The target was a ferredoxin from Pseudomonadales.

Target sequence: MNKVILTKRDGEKTEIEYTPGLSLMLAISNVYTPDPFAICGGCCSCATCHVYVTSSNEHLPPINDDEIFLLEDAGVRTENSRLSCQIIMTPELDGLEVTVAPEH

Starting nanobody sequence, numbered sequentially along the chain: EVQLVESGGGLVRAGGSLRLSCAASLRTININNVTMGWFRQDPGKEREFVAAIRWSNGITSYPDSVKGRFTISKDNARNAVYLQMNNLKPEDTAVYYCAVLAFNRETGIATTYWGQGTQVTVSS

Predicted structure:
């Protein structure tokens, strides 16, 4: 219930709890603070909250223009790339699987 | 200091509409780092997420239980959020709380500030 499956940069998988209404970035930051990660604090002025969303979920909000702009220069961007600060969590996102992108 | 004042609750028949308002005084918080939202609570149950809006870029989020019926919006000049509730059902009956969800970059702590709540009652 209200869990995300997180794969850390070293490959370790863990379940983390999230609070609906808070961003995915905050849920990750509560248990895992790699350097760099979320340096701008979620102001959408950097791409260090970059994650890959590896699960299929119809409730995931679509990528927005700010995410596209900031991710364009990320050398490790894939089709699953999102900025975790831009994903406001809901109960329906329970079980979302995400991997923290490598340093770039 | 954070102060939240809700208004707009009341009694309405099923299928009706209400608009809730929440004015925020955010003297000690950078508004661009906050998400504002609405939660609701029935007696004896945990608070349920209803709607959120990220202040900086207006991104909204809703659970399926209200999606398509409720719309959250903001007024930057008044530091206010609104919840337009359409097609109300008896199961929407609850005390509705405005919330500010703020993140402190220096401490890594997320803090939720709550209003006092406004009662919404939907009769069949």
């Amino acid at each position: 219930m209200n869990k995300v499956i997180l794969t850390k940069r070293d490959g370790e998988k863990t379940e983390i709890e999230y609070t609906p209404g808070l961003s995915l970035m905050l849920a990750i930051s509560n248990v895992y603070t790699p350097d760099p990660f979320a340096i701008c604090g979620g102001c959408c002025s950097c791409a260090t909250c970059h994650v890959y969303v590896t699960s299929s979920n119809e409730h995931l909000p679509p990528i927005n223009d700010d995410e596209i702009f900031l991710l364009e220069d990320a050398g490790v961007r894939t089709e699953n790339s999102r900025l975790s600060c831009q994903i406001i969590m809901t109960p329906e996102l329970d079980g979302l699987e995400v991997t923290v992108a490598p340093e770039h | 200091e954070v102060q939240l004042v809700e208004s707009g609750g009341g009694l309405v028949r099923a299928g009706g509409s209400l608009r809730l308002s929440c004015a925020a005084s955010l003297r000690t918080i950078n508004i661009n780092n906050v998400t504002m939202g609405w939660f609701r609570q029935d007696p004896g149950k945990e608070r349920e997420f209803v709607a959120a809006i990220r202040w900086s870029n207006g991104i909204t989020s809703y659970p399926d239980s209200v999606k398509g019926r409720f719309t959250i919006s903001k007024d930057n000049a008044r530091n206010a959020v609104y919840l337009q509730m359409n097609n109300l059902k008896p199961e929407d009956t609850a005390v509705y709380y405005c919330a500010v969800l703020a993140f402190n970059r220096e401490t890594g702590i997320a803090t939720t500030y709550w209003g006092q709540g406004t009662q919404v009652t939907v009769s069949s």

All structures and outcomes described here were computed from models of the binding interface, and none was measured.

## Design 1: A52P

In the prediction, the A52P mutant looked like a large step backward from the starting nanobody, which remained the current lead. Ala52, in CDR2 of the binder, had only grazed target Gly21 and Ile88, and with proline in its place no reliable binding pose emerged. Proline restricts the backbone and removes an amide hydrogen, which may have been incompatible with this arrangement of CDR2.

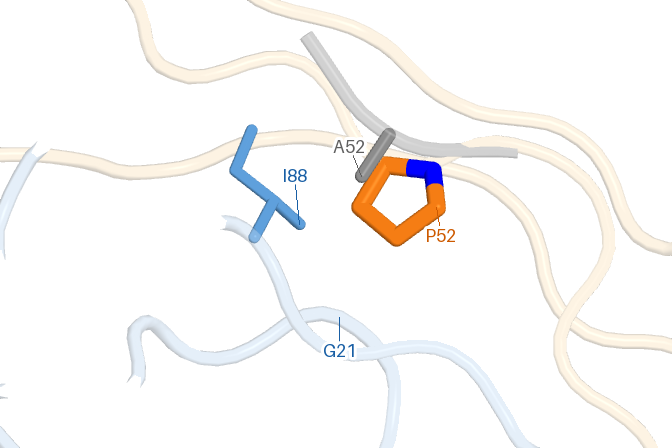
A52P laid onto the earlier design's pose near target Gly21 and Ile88, with the old side chain in gray, the new one in orange and target residues in blue. The close-ups each come from a single predicted structure, whose polar contacts are dashed; the text goes by what most predictions agree on, which may be fewer bonds.

## Design 2: N57R

After N57R, the binder was predicted to hold the target more loosely than the current lead did, and the mutation was dropped. Binder Asn57, in CDR2, had formed a hydrogen bond with Gln86 in a target helix. The arginine variant could not be placed with confidence. Arginine can also donate hydrogen bonds, but its long, charged side chain may have been a poor substitute for a short amide.

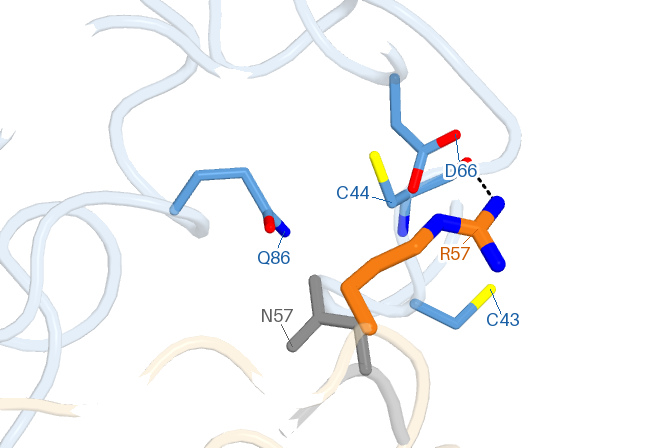
N57R with target Cys43, Cys44, Asp66 and Gln86.

## Design 3: A110K

Applied to this binder, A110K was predicted to be strongly detrimental and was not retained. Ala110, in CDR3, had made no consistent contact with the target, yet the lysine variant had no dependable pose. The contacts did not explain this loss.

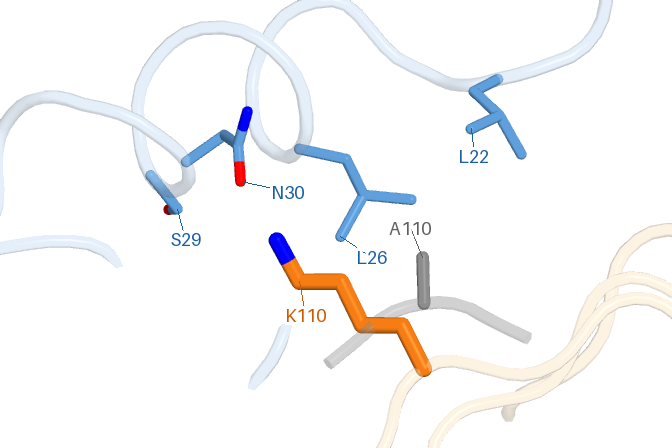
A110K laid onto the earlier design's pose near target Leu22, Leu26, Ser29 and Asn30.

## Design 4: T35I

Carrying T35I, the binder formed a stronger predicted interaction than the current lead, and this design replaced it. Binder Thr35, in CDR1, had brushed only target Gly21, whereas isoleucine also made light contact with Ser23 and Ile88. Elsewhere, binder Arg54 gained a hydrogen bond to the backbone of target Cys85. Isoleucine keeps the branched shape of threonine but is larger and entirely nonpolar, so it probably filled the space beside these target loops better.

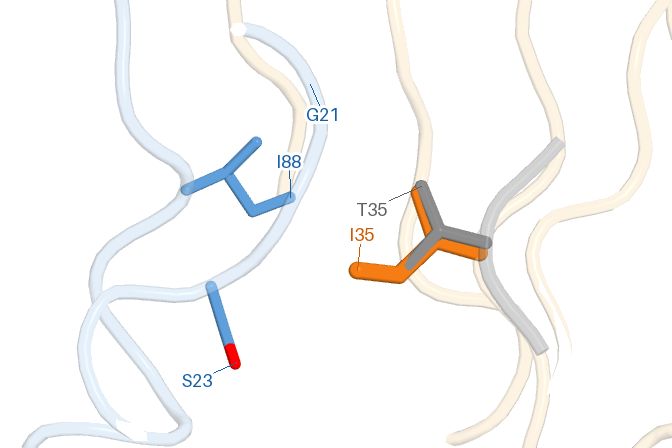
T35I with target Gly21, Ser23 and Ile88.

## Design 5: A52P

On the Ile35 background, the A52P mutant again appeared to be a major setback in predicted binding, and the current lead was kept. Binder Ala52 now rested against target Ile88, but substituting proline left the model without a credible pose. The change at position 35 had evidently not been enough to accommodate a more rigid CDR2.

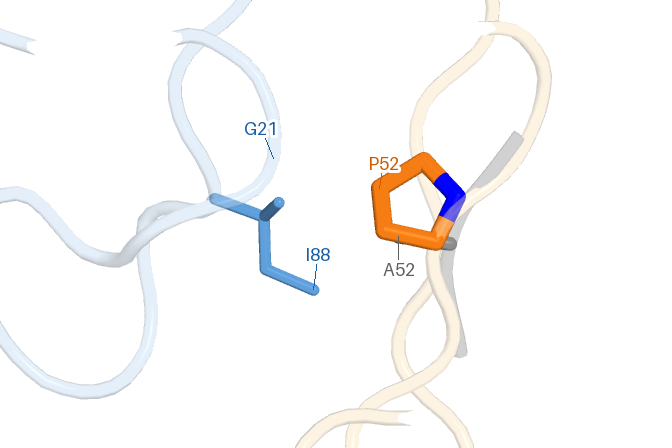
A52P laid onto the earlier design's pose beside target Gly21 and Ile88.

## Design 6: R54L

After R54L, the modelled binder held the target much more tightly than the current lead did, and the mutation was carried forward alongside T35I. Arg54, in CDR2, had hydrogen-bonded to the backbone of target Gly42 and Cys85. Leucine gave up those bonds and lay against target Gln86 and Ile88 instead. Burying a compact hydrophobic group beside Ile88 was probably worth more than polar bonds from a flexible, charged side chain that is costly to remove from water.

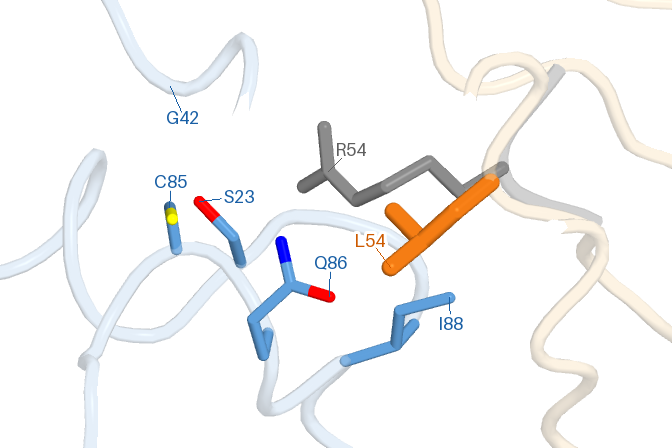
R54L with target Ser23, Gly42, Cys85, Gln86 and Ile88.

## Design 7: A52P

Applied to the binder containing Ile35 and Leu54, A52P was predicted to be beneficial, and T35I + A52P + R54L became the current lead. Where alanine had contacted target Ile88, proline fitted against both Ile88 and Gly21, and the pose shifted. Binder Asn32 gained contact with target Cys43, binder Val34 with target Gly42, and binder Phe39 with target Gly21. In exchange, binder Ser61 lost its hydrogen bond to the backbone of target Ile88, binder Pro63 left target Pro91, and the backbone hydrogen bond between binder Asp64 and target Glu92 disappeared.

Only R54L distinguished this background from that of design 5, so the effect of proline depended on position 54. One interpretation is that removing the arginine's hydrogen bonds freed the binder to settle where the proline ring could fit.

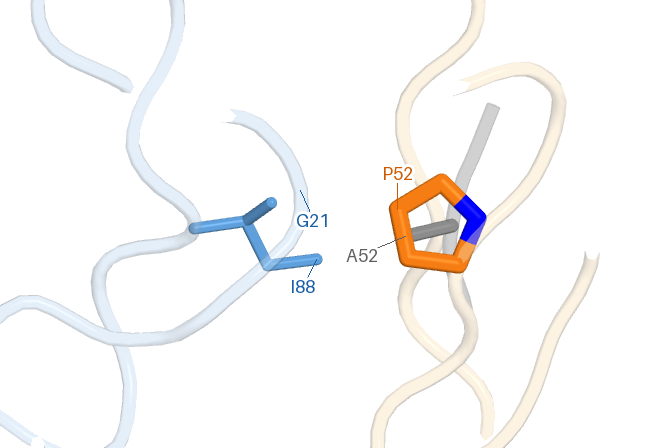
A52P with target Gly21 and Ile88.

## Design 8: S56R

Carrying S56R, the binder formed a predicted interaction that roughly matched that of the current lead, which stayed in place. Ser56, in CDR2, had only skimmed target Cys43, Cys44 and Gln86. Arginine lay against Cys44 and formed a salt bridge with target Asp66. The cost of desolvating the charges and ordering a long side chain may have cancelled the benefit of that pairing.

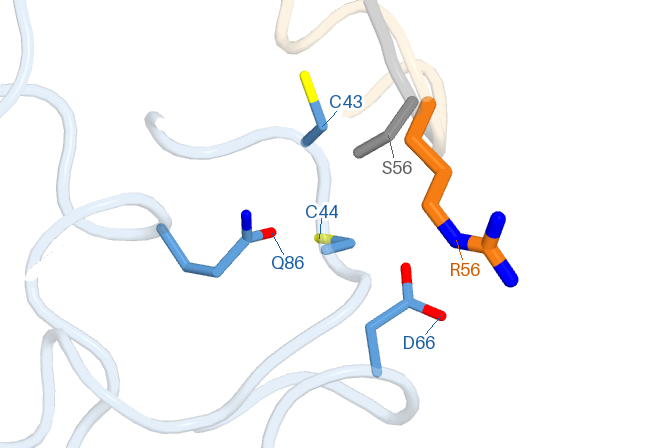
S56R with target Cys43, Cys44, Asp66 and Gln86.

## Design 9: I35S

The I35S mutant looked like a large step backward in the prediction and was discarded. In the current lead, binder Ile35 sat against target Leu22 and Ser23, whereas serine maintained no contact with the target. Its small, polar side chain presumably could not reach or cover the surface that isoleucine had buried.

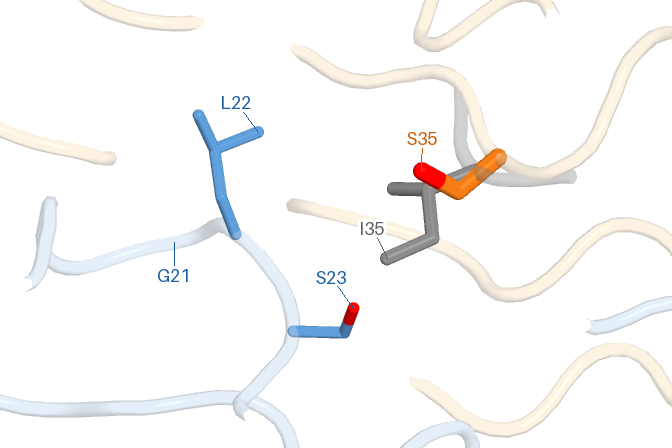
I35S with target Gly21, Leu22 and Ser23.

## Design 10: I35T

After I35T, which restored the starting residue, the binder was expected to hold the target more loosely than the current lead did, so Ile35 was kept. Threonine also failed to sustain the contacts with target Leu22 and Ser23. Binder Val34 gained contact with target Gly41, but binder Phe49 lost target Pro91 and binder Thr112 lost target Leu22. Binder Asp64 also came close to target Glu92, which carries the same charge. The penalty was smaller than for serine, consistent with a preference for nonpolar bulk at position 35.

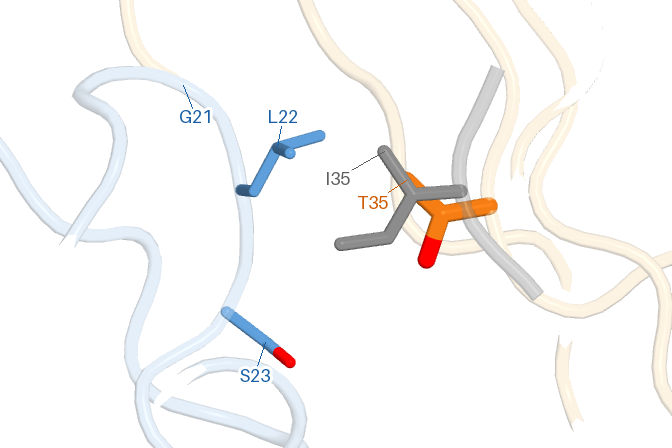
I35T with target Gly21, Leu22 and Ser23.

## Design 11: L54G

Applied to the current lead, L54G was predicted to be highly detrimental and was rejected. Glycine removed the binder side chain that had rested on target Gln86 and Ile88, and no reliable pose remained. This suggested that the earlier gain from R54L depended on leucine's own packing, beyond the removal of arginine, although greater backbone flexibility could also have contributed here.

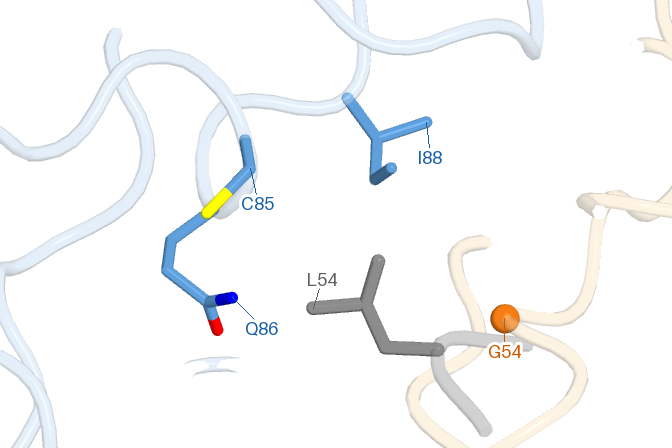
L54G with target Cys85, Gln86 and Ile88.

## Design 12: L54F

Carrying L54F, the binder formed a far weaker predicted interaction than the current lead, and Leu54 was retained. Phenylalanine preserved the hydrophobic character of the residue facing target Gln86 and Ile88, yet the complex could not be modelled with confidence. Its larger, flat ring may not have fitted where the branched leucine did. Together with the arginine and glycine results, this pointed to a site selective for size and shape.

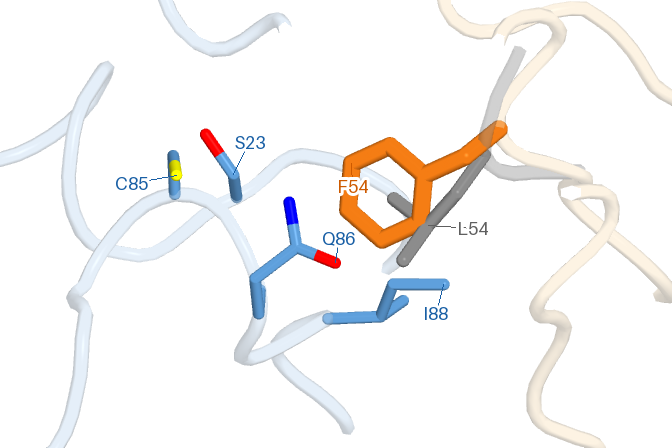
L54F with target Ser23, Cys85, Gln86 and Ile88.

## Design 13: N57H

The N57H mutant appeared to be a substantial setback in predicted binding, leaving the current lead unchanged. Binder Asn57 had by now formed hydrogen bonds with both Asp66 and Gln86 of the target. Histidine kept both partners and added packing against target Cys44 and Asp66, so the contacts alone did not account for the decline. Since arginine had also fared poorly, the position may have been intolerant of side chains larger than asparagine.

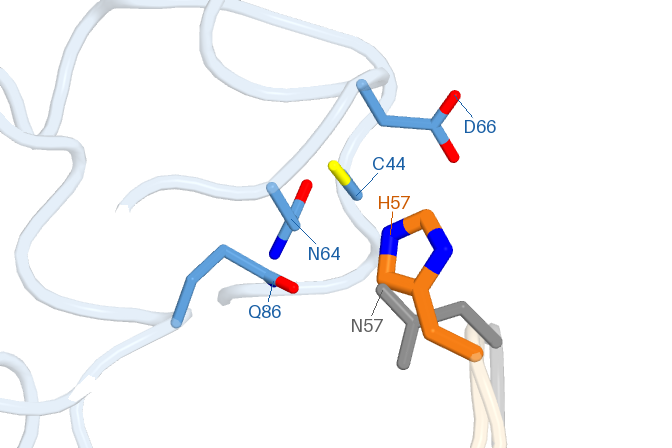
N57H with target Cys44, Asn64, Asp66 and Gln86.

## Design 14: N32W

After N32W, the modelled binder held the target about as tightly as the current lead did, and the mutation was not adopted. Asn32, in CDR1, had lain against target Cys43, and tryptophan did the same. The much larger ring system found no further partner, suggesting that its extra surface went largely unused.

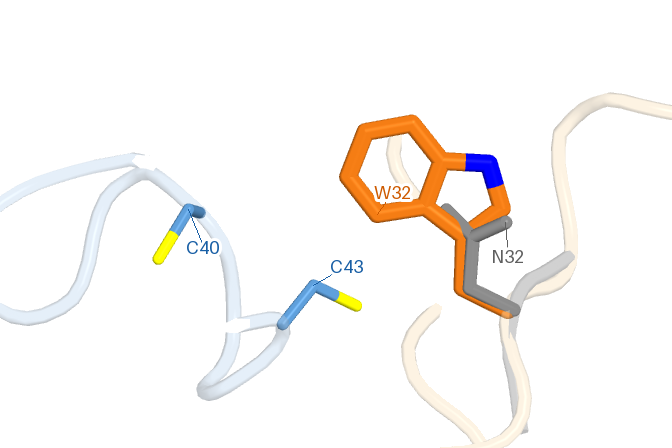
N32W with target Cys40 and Cys43.

## Design 15: S61I

Applied to this binder, S61I was predicted to be neutral, and the current lead was kept. Both serine and isoleucine at this CDR2 position contacted target Ile88. The serine's hydrogen bond had already been lost in design 7, so removing its hydroxyl probably cost little, but the added hydrophobic bulk brought no evident return.

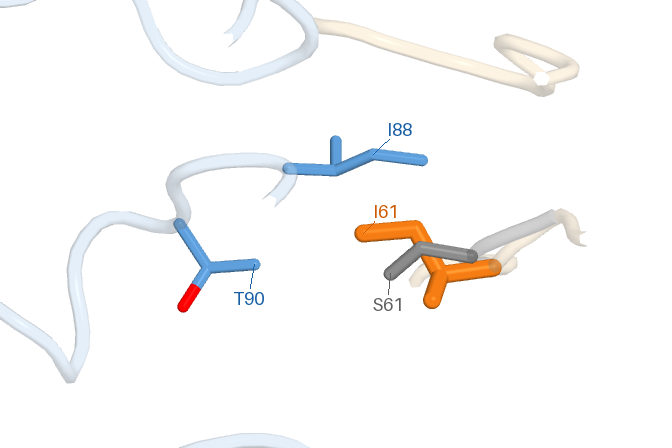
S61I with target Ile88 and Thr90.

## Design 16: N32I

Carrying N32I, the binder formed a predicted interaction comparable to that of the current lead, and Asn32 was retained. Isoleucine only grazed target Cys43, which asparagine had contacted more fully. With amide, aromatic and aliphatic side chains all faring alike, position 32 seemed to contribute little through its side chain.

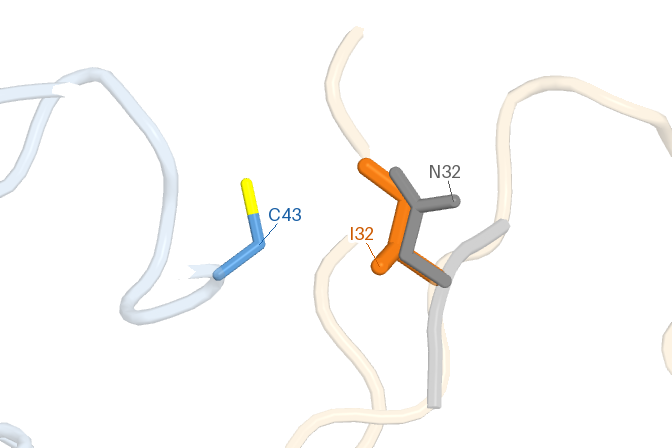
N32I with target Cys43.

## What the predictions favored

The best design overall was design 7, T35I + A52P + R54L. It had a confidently modelled interface and was predicted to bind far better than the starting nanobody.

Final sequence: EVQLVESGGGLVRAGGSLRLSCAASLRTININNVIMGWFRQDPGKEREFVAPILWSNGITSYPDSVKGRFTISKDNARNAVYLQMNNLKPEDTAVYYCAVLAFNRETGIATTYWGQGTQVTVSS

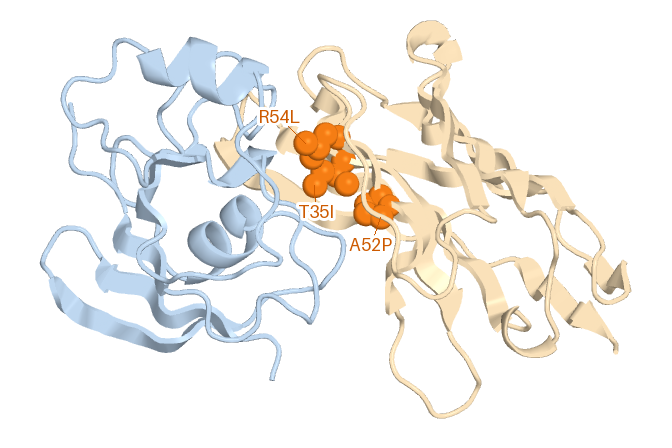
The whole final complex, with the target in pale blue, the binder in pale orange and the side chains that differ from the start as orange spheres.

The predictions favored close, nonpolar packing over the target loop from Pro20 to Ser23 and the surface around Gln86 and Ile88. Binder position 35 was best served by isoleucine against target Leu22 and Ser23, and position 54 by leucine against target Gln86 and Ile88. Proline at binder position 52 suited target Gly21 and Ile88, but only once Leu54 was present. Binder Asn57 supplied the preferred compact polar group for target Asp66 and Gln86. Around these positions, binder Phe39 and Phe49 covered the Gly21 loop, while binder Leu101 met target Leu26 and binder Phe103 met target Cys40 and Gly41, although these binder residues were never varied.

The changes tried at binder positions 32, 56 and 61 offered no predicted gain, even when a salt bridge formed. The predictions argued against small polar residues at position 35, arginine, glycine or phenylalanine at 54, arginine or histidine at 57, lysine at 110, and proline at 52 while position 54 still held arginine.